The target is a histidine kinase from Planctomycetaceae, or possibly one domain of it, and the binder is a nanobody.

Target sequence: MGFFDRFKSKPAAATVSSADSVARIMVVLECDGDQVLFILLADDGTINRMGTGTEDNREQGLFIGVIDTVAFVTVRSVCSPVLDDWIGGYGDPDAAGKRCKLLVGFQTSAGAELLSQWEYGTESKGPPAEVIAVVKRAVQATEDWYAEQKALSADG

Starting nanobody: QVQLVESGGGLVQAGGSLRLSCAASGSIGGVDIMGWYRQAPGKQRELVAAIFSRENINYADSVKGRFTISRDNAKNTVYLQMNSLKPGDTAVYYCNLLYFSLAGQGDYWGQGTQVTVSS

Folding the sequences together gives this model.
Amino acid sequence: MGFFDRFKSKPAAATVSSADSVARIMVVLECDGDQVLFILLADDGTINRMGTGTEDNREQGLFIGVIDTVAFVTVRSVCSPVLDDWIGGYGDPDAAGKRCKLLVGFQTSAGAELLSQWEYGTESKGPPAEVIAVVKRAVQATEDWYAEQKALSADG
Amino acid sequence: QVQLVESGGGLVQAGGSLRLSCAASGSIGGVDIMGWYRQAPGKQRELVAAIFSRENINYADSVKGRFTISRDNAKNTVYLQMNSLKPGDTAVYYCNLLYFSLAGQGDYWGQGTQVTVSS
């Protein structure tokens, strides 16, 4: 045991920059310990959304669905090579304002998970623009679907 | 894996109160919804209360105004405060956690705790 497993070549590191290999995208935002945004999109049409990412949580229903892949492809299209520099865990020692935790996650077709995790304050330097671009695109791409789900739920 | 441990059930007279607790343990890397379901003998399991956030809480109509769900995120524990209990609240109460991550989702249940309300 042990040494024979070491004959295997090291697999190439998975990257976000190979956008066609990304199969699932997840965004999770917590502020002051409260879940304020959740988005999951996948290449099989999976679409899950909760919250708006804002302090007004009154519209925070969780909806789970399957649609065409347009939303997923749209979000995947903003995943640029620079995101590979931001895989890992990052904290702001000088955080001010509300304490937030952001996770932007990617799963490749081969099952590898690439996580960009941030702890920051809302009145301090936050995650870099290219990480925020994924979050904003995910919100935009799911907004109409989410509004429709909330409207259907309100009709009972 | 996620494990749920319930406590706080028991026997109480009608009009009384009980507080249930459910502590969750396991890996974090996604989002979850915690809640309470109940099942009386011969009946289907029904939602009692679910909490997504401090401002996004769902209650069954039969418990509104009497039951309060809350969550302590630091302890990863959900509570159900049950006031003005009625004999019709007699059931096994189950803690539930619906978990979402990149790898998929999980639907986890506690073993249940008996609540008996005597007239």
């Amino acid at each position: 045991m042990g040494f024979f497993d070491r004959f295997k070549s090291k697999p190439a590191a998975a990257t976000v920059s190979s956008a066609d290999s990304v199969a699932r995208i997840m965004v999770v935002l917590e502020c002051d310990g409260d879940q304020v945004l959740f988005i999951l999109l996948a290449d099989d049409g999976t679409i899950n959304r909760m919250g708006t990412g804002t302090e007004d949580n009154r519209e925070q229903g969780l909806f789970i669905g399957v649609i065409d892949t347009v939303a997923f492809v749209t979000v995947r299209s903003v995943c640029s090579p620079v995101l590979d520099d931001w895989i890992g865990g990052y904290g702001d020692p000088d955080a001010a304002g509300k304490r937030c935790k952001l996770l932007v996650g990617f799963q490749t077709s081969a099952g590898a998970e690439l996580l960009s995790q941030w702890e920051y304050g809302t009145e301090s330097k936050g995650p870099p623009a290219e990480v925020i671009a994924v979050v904003k695109r995910a919100v935009q791409a799911t907004e109409d679907w989410y509004a429709e789900q909330k409207a259907l739920s309100a009709d009972g | 894996q996620v494990q749920l441990v319930e406590s706080g059930g028991g026997l109480v007279q009608a009009g009384g109160s009980l507080r249930l607790s459910c502590a969750a343990s396991g890996s974090i890397g996604g989002v979850d919804i915690m809640g309470w379901y109940r099942q009386a003998p011969g009946k289907q399991r029904e939602l009692v209360a679910a909490i997504f956030s401090r401002e996004n809480i769902n209650y069954a109509d039969s418990v509104k105004g009497r039951f309060t769900i809350s969550r302590d995120n630091a302890k990863n524990t959900v509570y159900l405060q049950m006031n003005s209990l009625k004999p019709g609240d007699t059931a096994v109460y189950y803690c539930n956690l619906l978990y979402f991550s990149l790898a998929g989702q999980g639907d986890y249940w506690g073993q249940g705790t008996q609540v008996t309300v005597s007239s």

Numbering is sequential along each chain. The target site combines hydrophobic strand residues, including Met26, Phe38, Met50 and Leu103, with polar Gln35 and the loops around Asp34 and Gln60. All structures and binding changes described here are computational predictions, not observations. Each mutant is built on and compared with the incumbent, the best design so far.

## Mutant 1: S53G, S101E

The predicted interaction with the target suffers greatly with S53G and S101E. In the starting binder, Ser53 (CDR2) grazes target Asp34, Gln35 and Asn57, while Ser101 (CDR3) grazes target Arg24, Met26 and Leu40. The mutant cannot be placed reliably, and these light contacts do not reveal which edit is responsible.

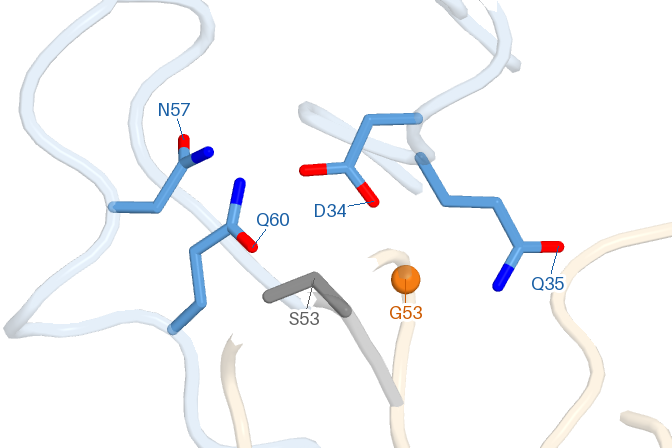
S53G laid onto the earlier pose near target Asp34 and Gln35, with the old side chain gray, the new one orange and target residues blue. Only one of the repeated predictions is pictured each time, with dashes for its possible hydrogen bonds; the text follows the consensus of the predictions, so the two can differ.

## Mutant 2: V31L, F100H

Together, V31L and F100H are predicted to help binding. In CDR1, Leu31 keeps valine's contacts with target Gln35 and Phe38 and also reaches Leu62. In CDR3, His100 retains target Phe38 and Leu62 but loses Ile64. Elsewhere, binder Asn73 settles against target Gly33, and binder Phe52 leaves target Met50. Leucine may fill the hydrophobic patch better, although neither edit is isolated. Both are carried forward.

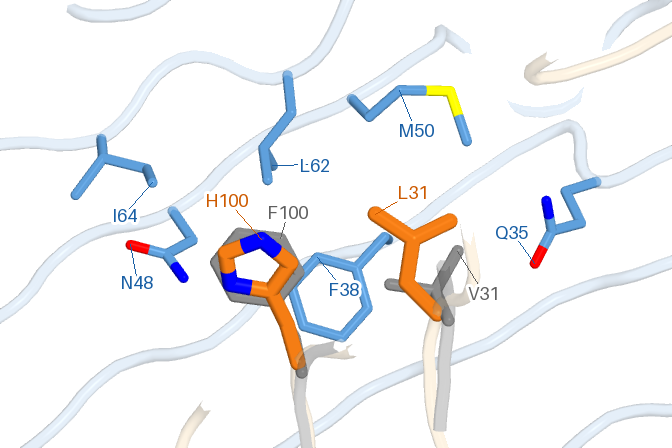
V31L and F100H with target Gln35, Phe38, Leu62 and Ile64.

## Mutant 3: G30H, D32E

G30H and D32E modify CDR1, and computed affinity falls sharply. In the incumbent, Gly30 lies close to target Met26, Val28 and Gln35, and binder Asp32 makes a backbone hydrogen bond to that glutamine. Histidine may not fit the space glycine leaves, but no dependable complex emerges to separate the edits.

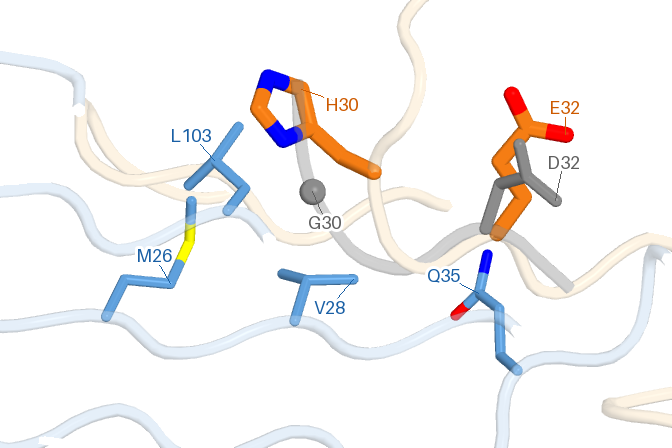
G30H and D32E with target Met26, Val28 and Gln35.

## Mutant 4: S53T, R54E

The S53T, R54E mutant should bind far less tightly than the incumbent, by prediction. Binder Ser53 rests against target Asp34, with which binder Arg54 forms a salt bridge. Glutamate would turn that attraction into repulsion, though threonine may also contribute and the mutant's placement is uncertain.

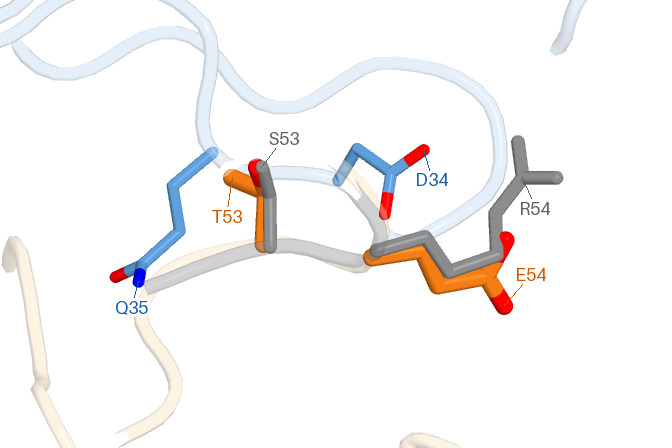
S53T and R54E laid onto the earlier pose beside target Asp34 and Gln35.

## Mutant 5: N56R

The modelled interaction is essentially unaffected by N56R. Asn56 in CDR2 hydrogen-bonds to the backbone of target Gln60, whereas arginine only brushes target Arg58 and Gln60. New packing between binder Glu55 and target Arg58 may compensate. The incumbent stays.

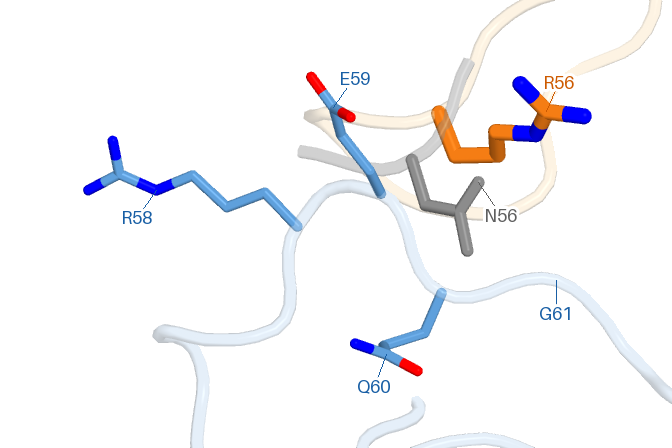
N56R with target Arg58 through Gly61.

## Mutant 6: F52I

F52I helps predicted binding. This CDR2 position keeps its backbone hydrogen bond to target Gln35, while its packing shifts from target Gly61 to Met50. The smaller, branched side chain plausibly makes a better hydrophobic contact with the methionine. The edit is kept.

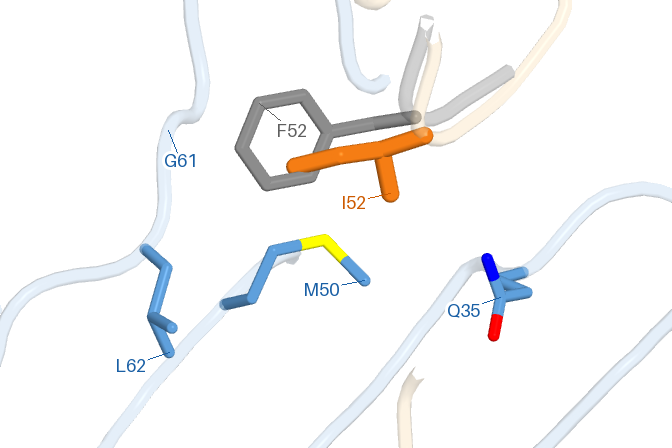
F52I with target Gln35, Met50 and Gly61.

## Mutant 7: G29L, E55N

With G29L and E55N, expected affinity rises. Gly29 in CDR1 scarcely reaches target Met26 and Leu103, whereas leucine packs against Leu103. In CDR2, Asn55 trades glutamate's salt bridge and packing with target Arg58 for a hydrogen bond to the backbone of target Glu55. Either new contact could account for the gain, and both edits join the incumbent.

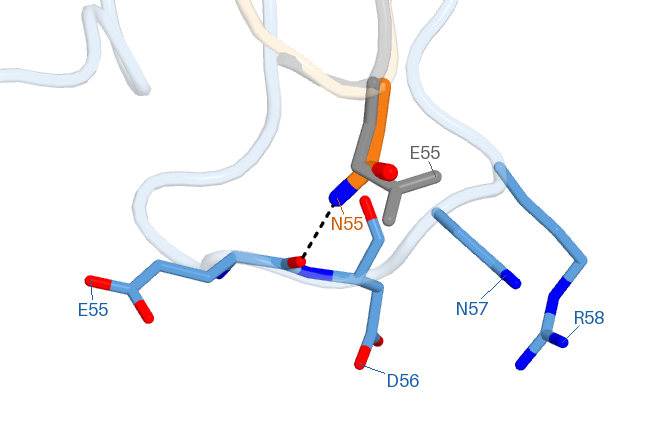
Binder edit E55N with target Glu55 through Arg58.

## Mutant 8: N56S, A103H

The N56S, A103H mutant is expected to bind much less tightly than the incumbent. Before the edits, binder Asn56 packs against target Gln60 and bonds to its backbone, and Ala103 (CDR3) skims target Gln107 and Glu113. Serine may be too short or histidine too bulky, but there is no trustworthy pose to distinguish these explanations.

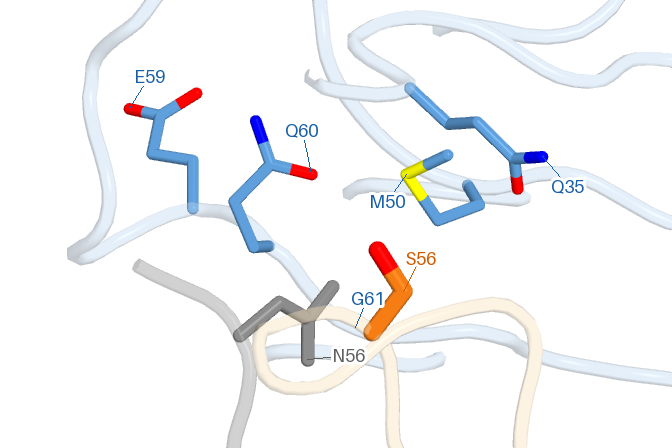
N56S with target Glu59, Gln60 and Gly61.

## Mutant 9: L29Y, S53T

The computed interaction suffers with L29Y and S53T. Binder Tyr29 leaves target Leu103 for Leu115 and Gln117 and hydrogen-bonds to target Lys8. Binder Thr53 presses on target Gln35, while hydrogen bonds from binder Asp32 to target Gln35 and from binder Arg54 to target Asp34 disappear. This disturbance may outweigh the new contacts.

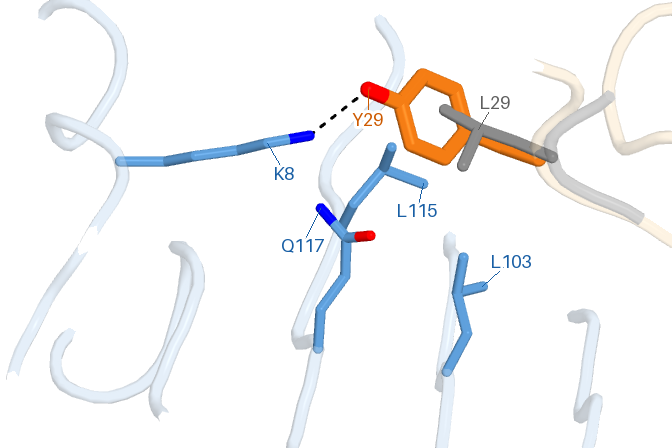
L29Y with target Lys8, Leu103, Leu115 and Gln117.

## Mutant 10: S53T

Alone, S53T severely hurts predicted binding. Threonine again meets target Gln35, and the same hydrogen bonds vanish, along with the backbone bond from binder Ile52 to Gln35. Its extra methyl group probably crowds this polar network. S53T may therefore contribute to the losses in mutants 4 and 9.

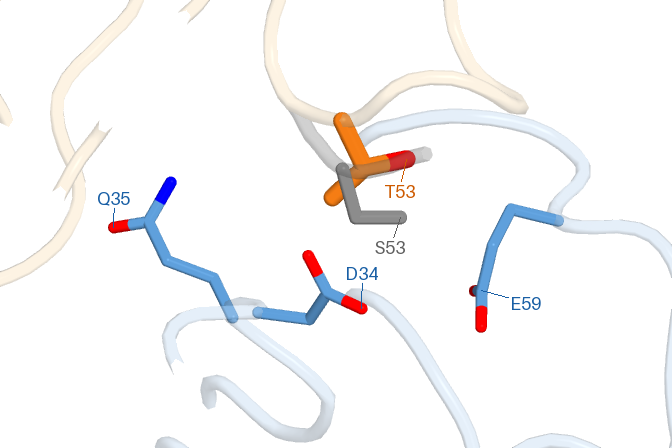
S53T with target Asp34, Gln35 and Glu59.

## Mutant 11: L29Y, D32K

L29Y and D32K alter CDR1, and modelled affinity holds about steady. Binder Tyr29 contacts target Met26, Leu103 and Leu115 and hydrogen-bonds to Glu113. Binder Lys32 keeps only the backbone bond to target Gln35 but adds a salt bridge to target Glu30. Binder Arg54 also bonds to the backbone of target Asp32. These additions bring no clear net gain, and the incumbent stays.

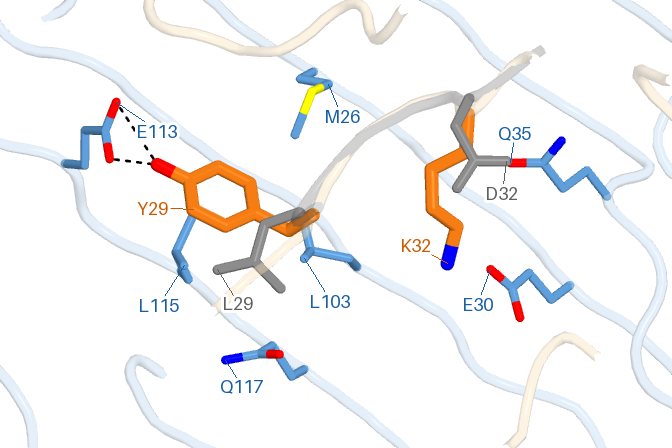
L29Y and D32K with target Met26, Glu30, Gln35, Leu103 and Glu113.

## Mutant 12: N56Q, S101A

The N56Q, S101A mutant is predicted to bind far more weakly than the incumbent. Glutamine may be too long to reproduce binder Asn56's bond to target Gln60, while alanine removes a binder hydroxyl near target Met26 and Leu40. No convincing bound arrangement is found, and the contacts do not explain so large a loss.

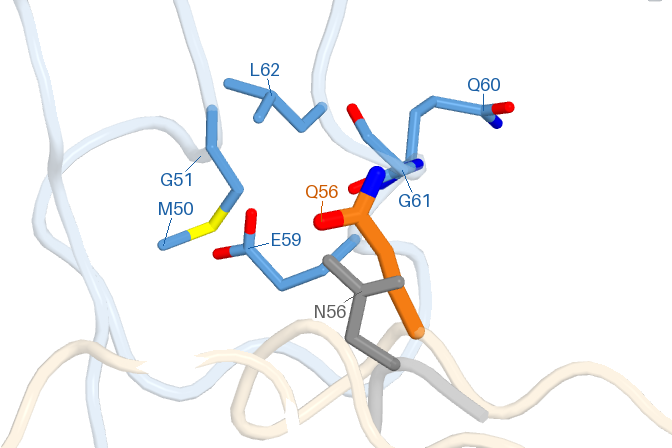
N56Q laid onto the earlier pose near target Met50, Gln60 and Gly61.

## Mutant 13: G30I, L31V

The expected interaction suffers badly with G30I and L31V. Binder Leu31 spans target Gln35, Phe38, Met50 and Leu62, and Gly30 beside it lightly touches target Met26, Val28, Gln35 and Leu103. The mutant has no well-defined pose. Since the starting binder docks with Val31, crowding by Ile30 is a plausible but unproven cause.

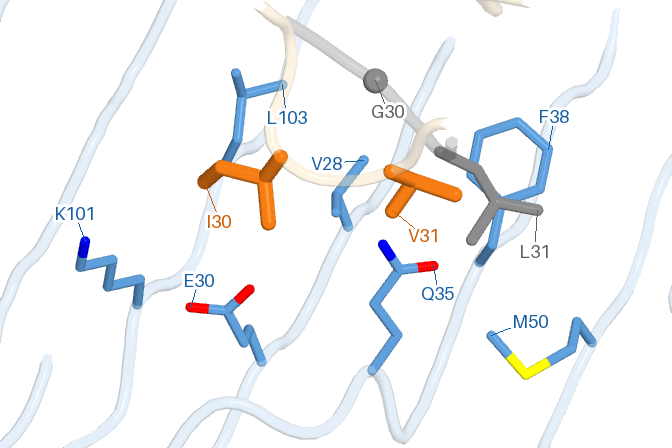
G30I and L31V with target Val28, Gln35, Phe38 and Leu103.

## Mutant 14: L29Y

By itself, L29Y hardly changes predicted binding. The tyrosine exchanges target Leu103 for Leu115 and Gln117, and binder Asp32 loses a hydrogen bond to target Gln35. This surface apparently accommodates either side chain, which points to S53T as the liability in mutant 9. Leucine is retained.

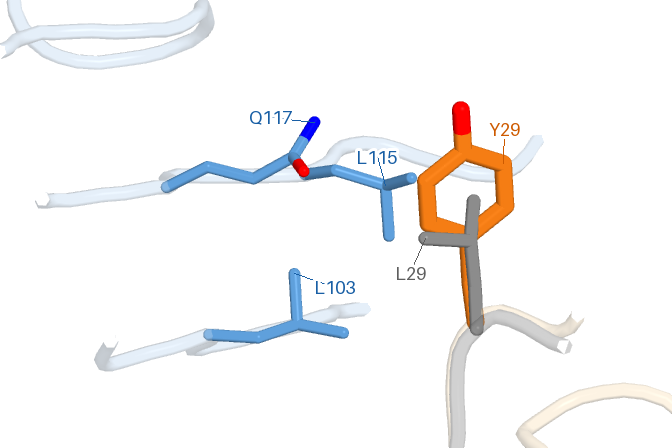
L29Y with target Leu103, Leu115 and Gln117.

## Mutant 15: I52L

The I52L mutant is expected to bind about as well as the incumbent. Leucine preserves both the backbone bond to target Gln35 and the packing against Met50, suggesting that either aliphatic shape fits. Binder Asp32 again loses a hydrogen bond to target Gln35 without evident cost. The edit is not adopted.

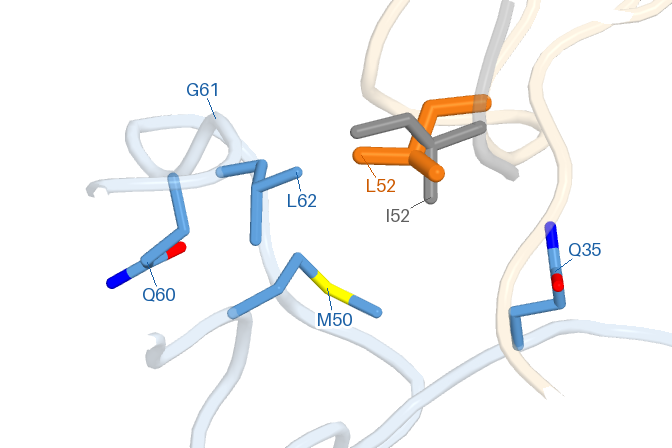
I52L with target Gln35, Met50 and Leu62.

## Resulting design and target preferences

The best design is mutant 7, which carries G29L, V31L, F52I, E55N and F100H. It is predicted to bind far better than the starting nanobody, with a confidently modelled interface.

Final sequence: QVQLVESGGGLVQAGGSLRLSCAASGSILGLDIMGWYRQAPGKQRELVAAIISRNNINYADSVKGRFTISRDNAKNTVYLQMNSLKPGDTAVYYCNLLYHSLAGQGDYWGQGTQVTVSS

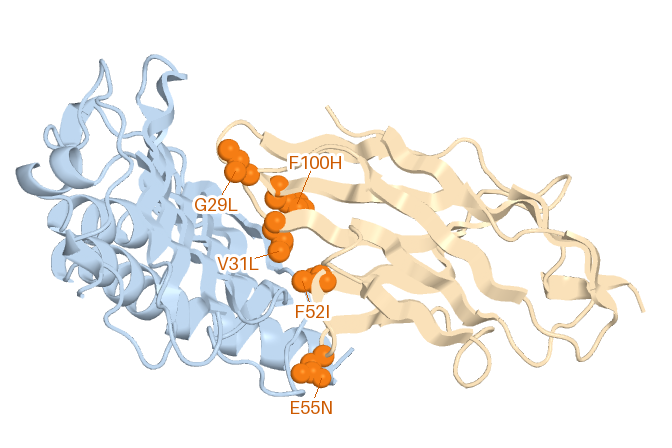
The final complex, with the target pale blue, the binder pale orange and side chains that differ from the start as orange spheres.

The predictions favor aliphatic side chains against the target's hydrophobic strands. The clearest case is isoleucine or leucine at binder position 52, facing target Met50. Binder Leu31 and His100 cover target Phe38 and Leu62, and leucine or tyrosine at binder position 29 reaches target Leu103 or Leu115, although the gains at these positions come from paired edits. The unedited binder Leu102 lies across target Arg24 through Met26, Gly105 and Phe106.

The favored polar contacts join binder Asp32 and Ile52 to target Gln35, and positively charged binder Arg54 to target Asp34. Binder Asn55, Asn56 and Asn73 supply hydrogen bonds to the backbone of target loops.

The predictions argue against replacing binder Ser53 with threonine. More tentatively, since the evidence comes from pairs, they disfavor bulk at binder positions 30 and 103, negative charge at 54, serine or glutamine at 56, and replacement of Ser101. Extra contacts alone do not ensure better predicted binding, and preserving the fit around target Asp34 and Gln35 appears to matter more.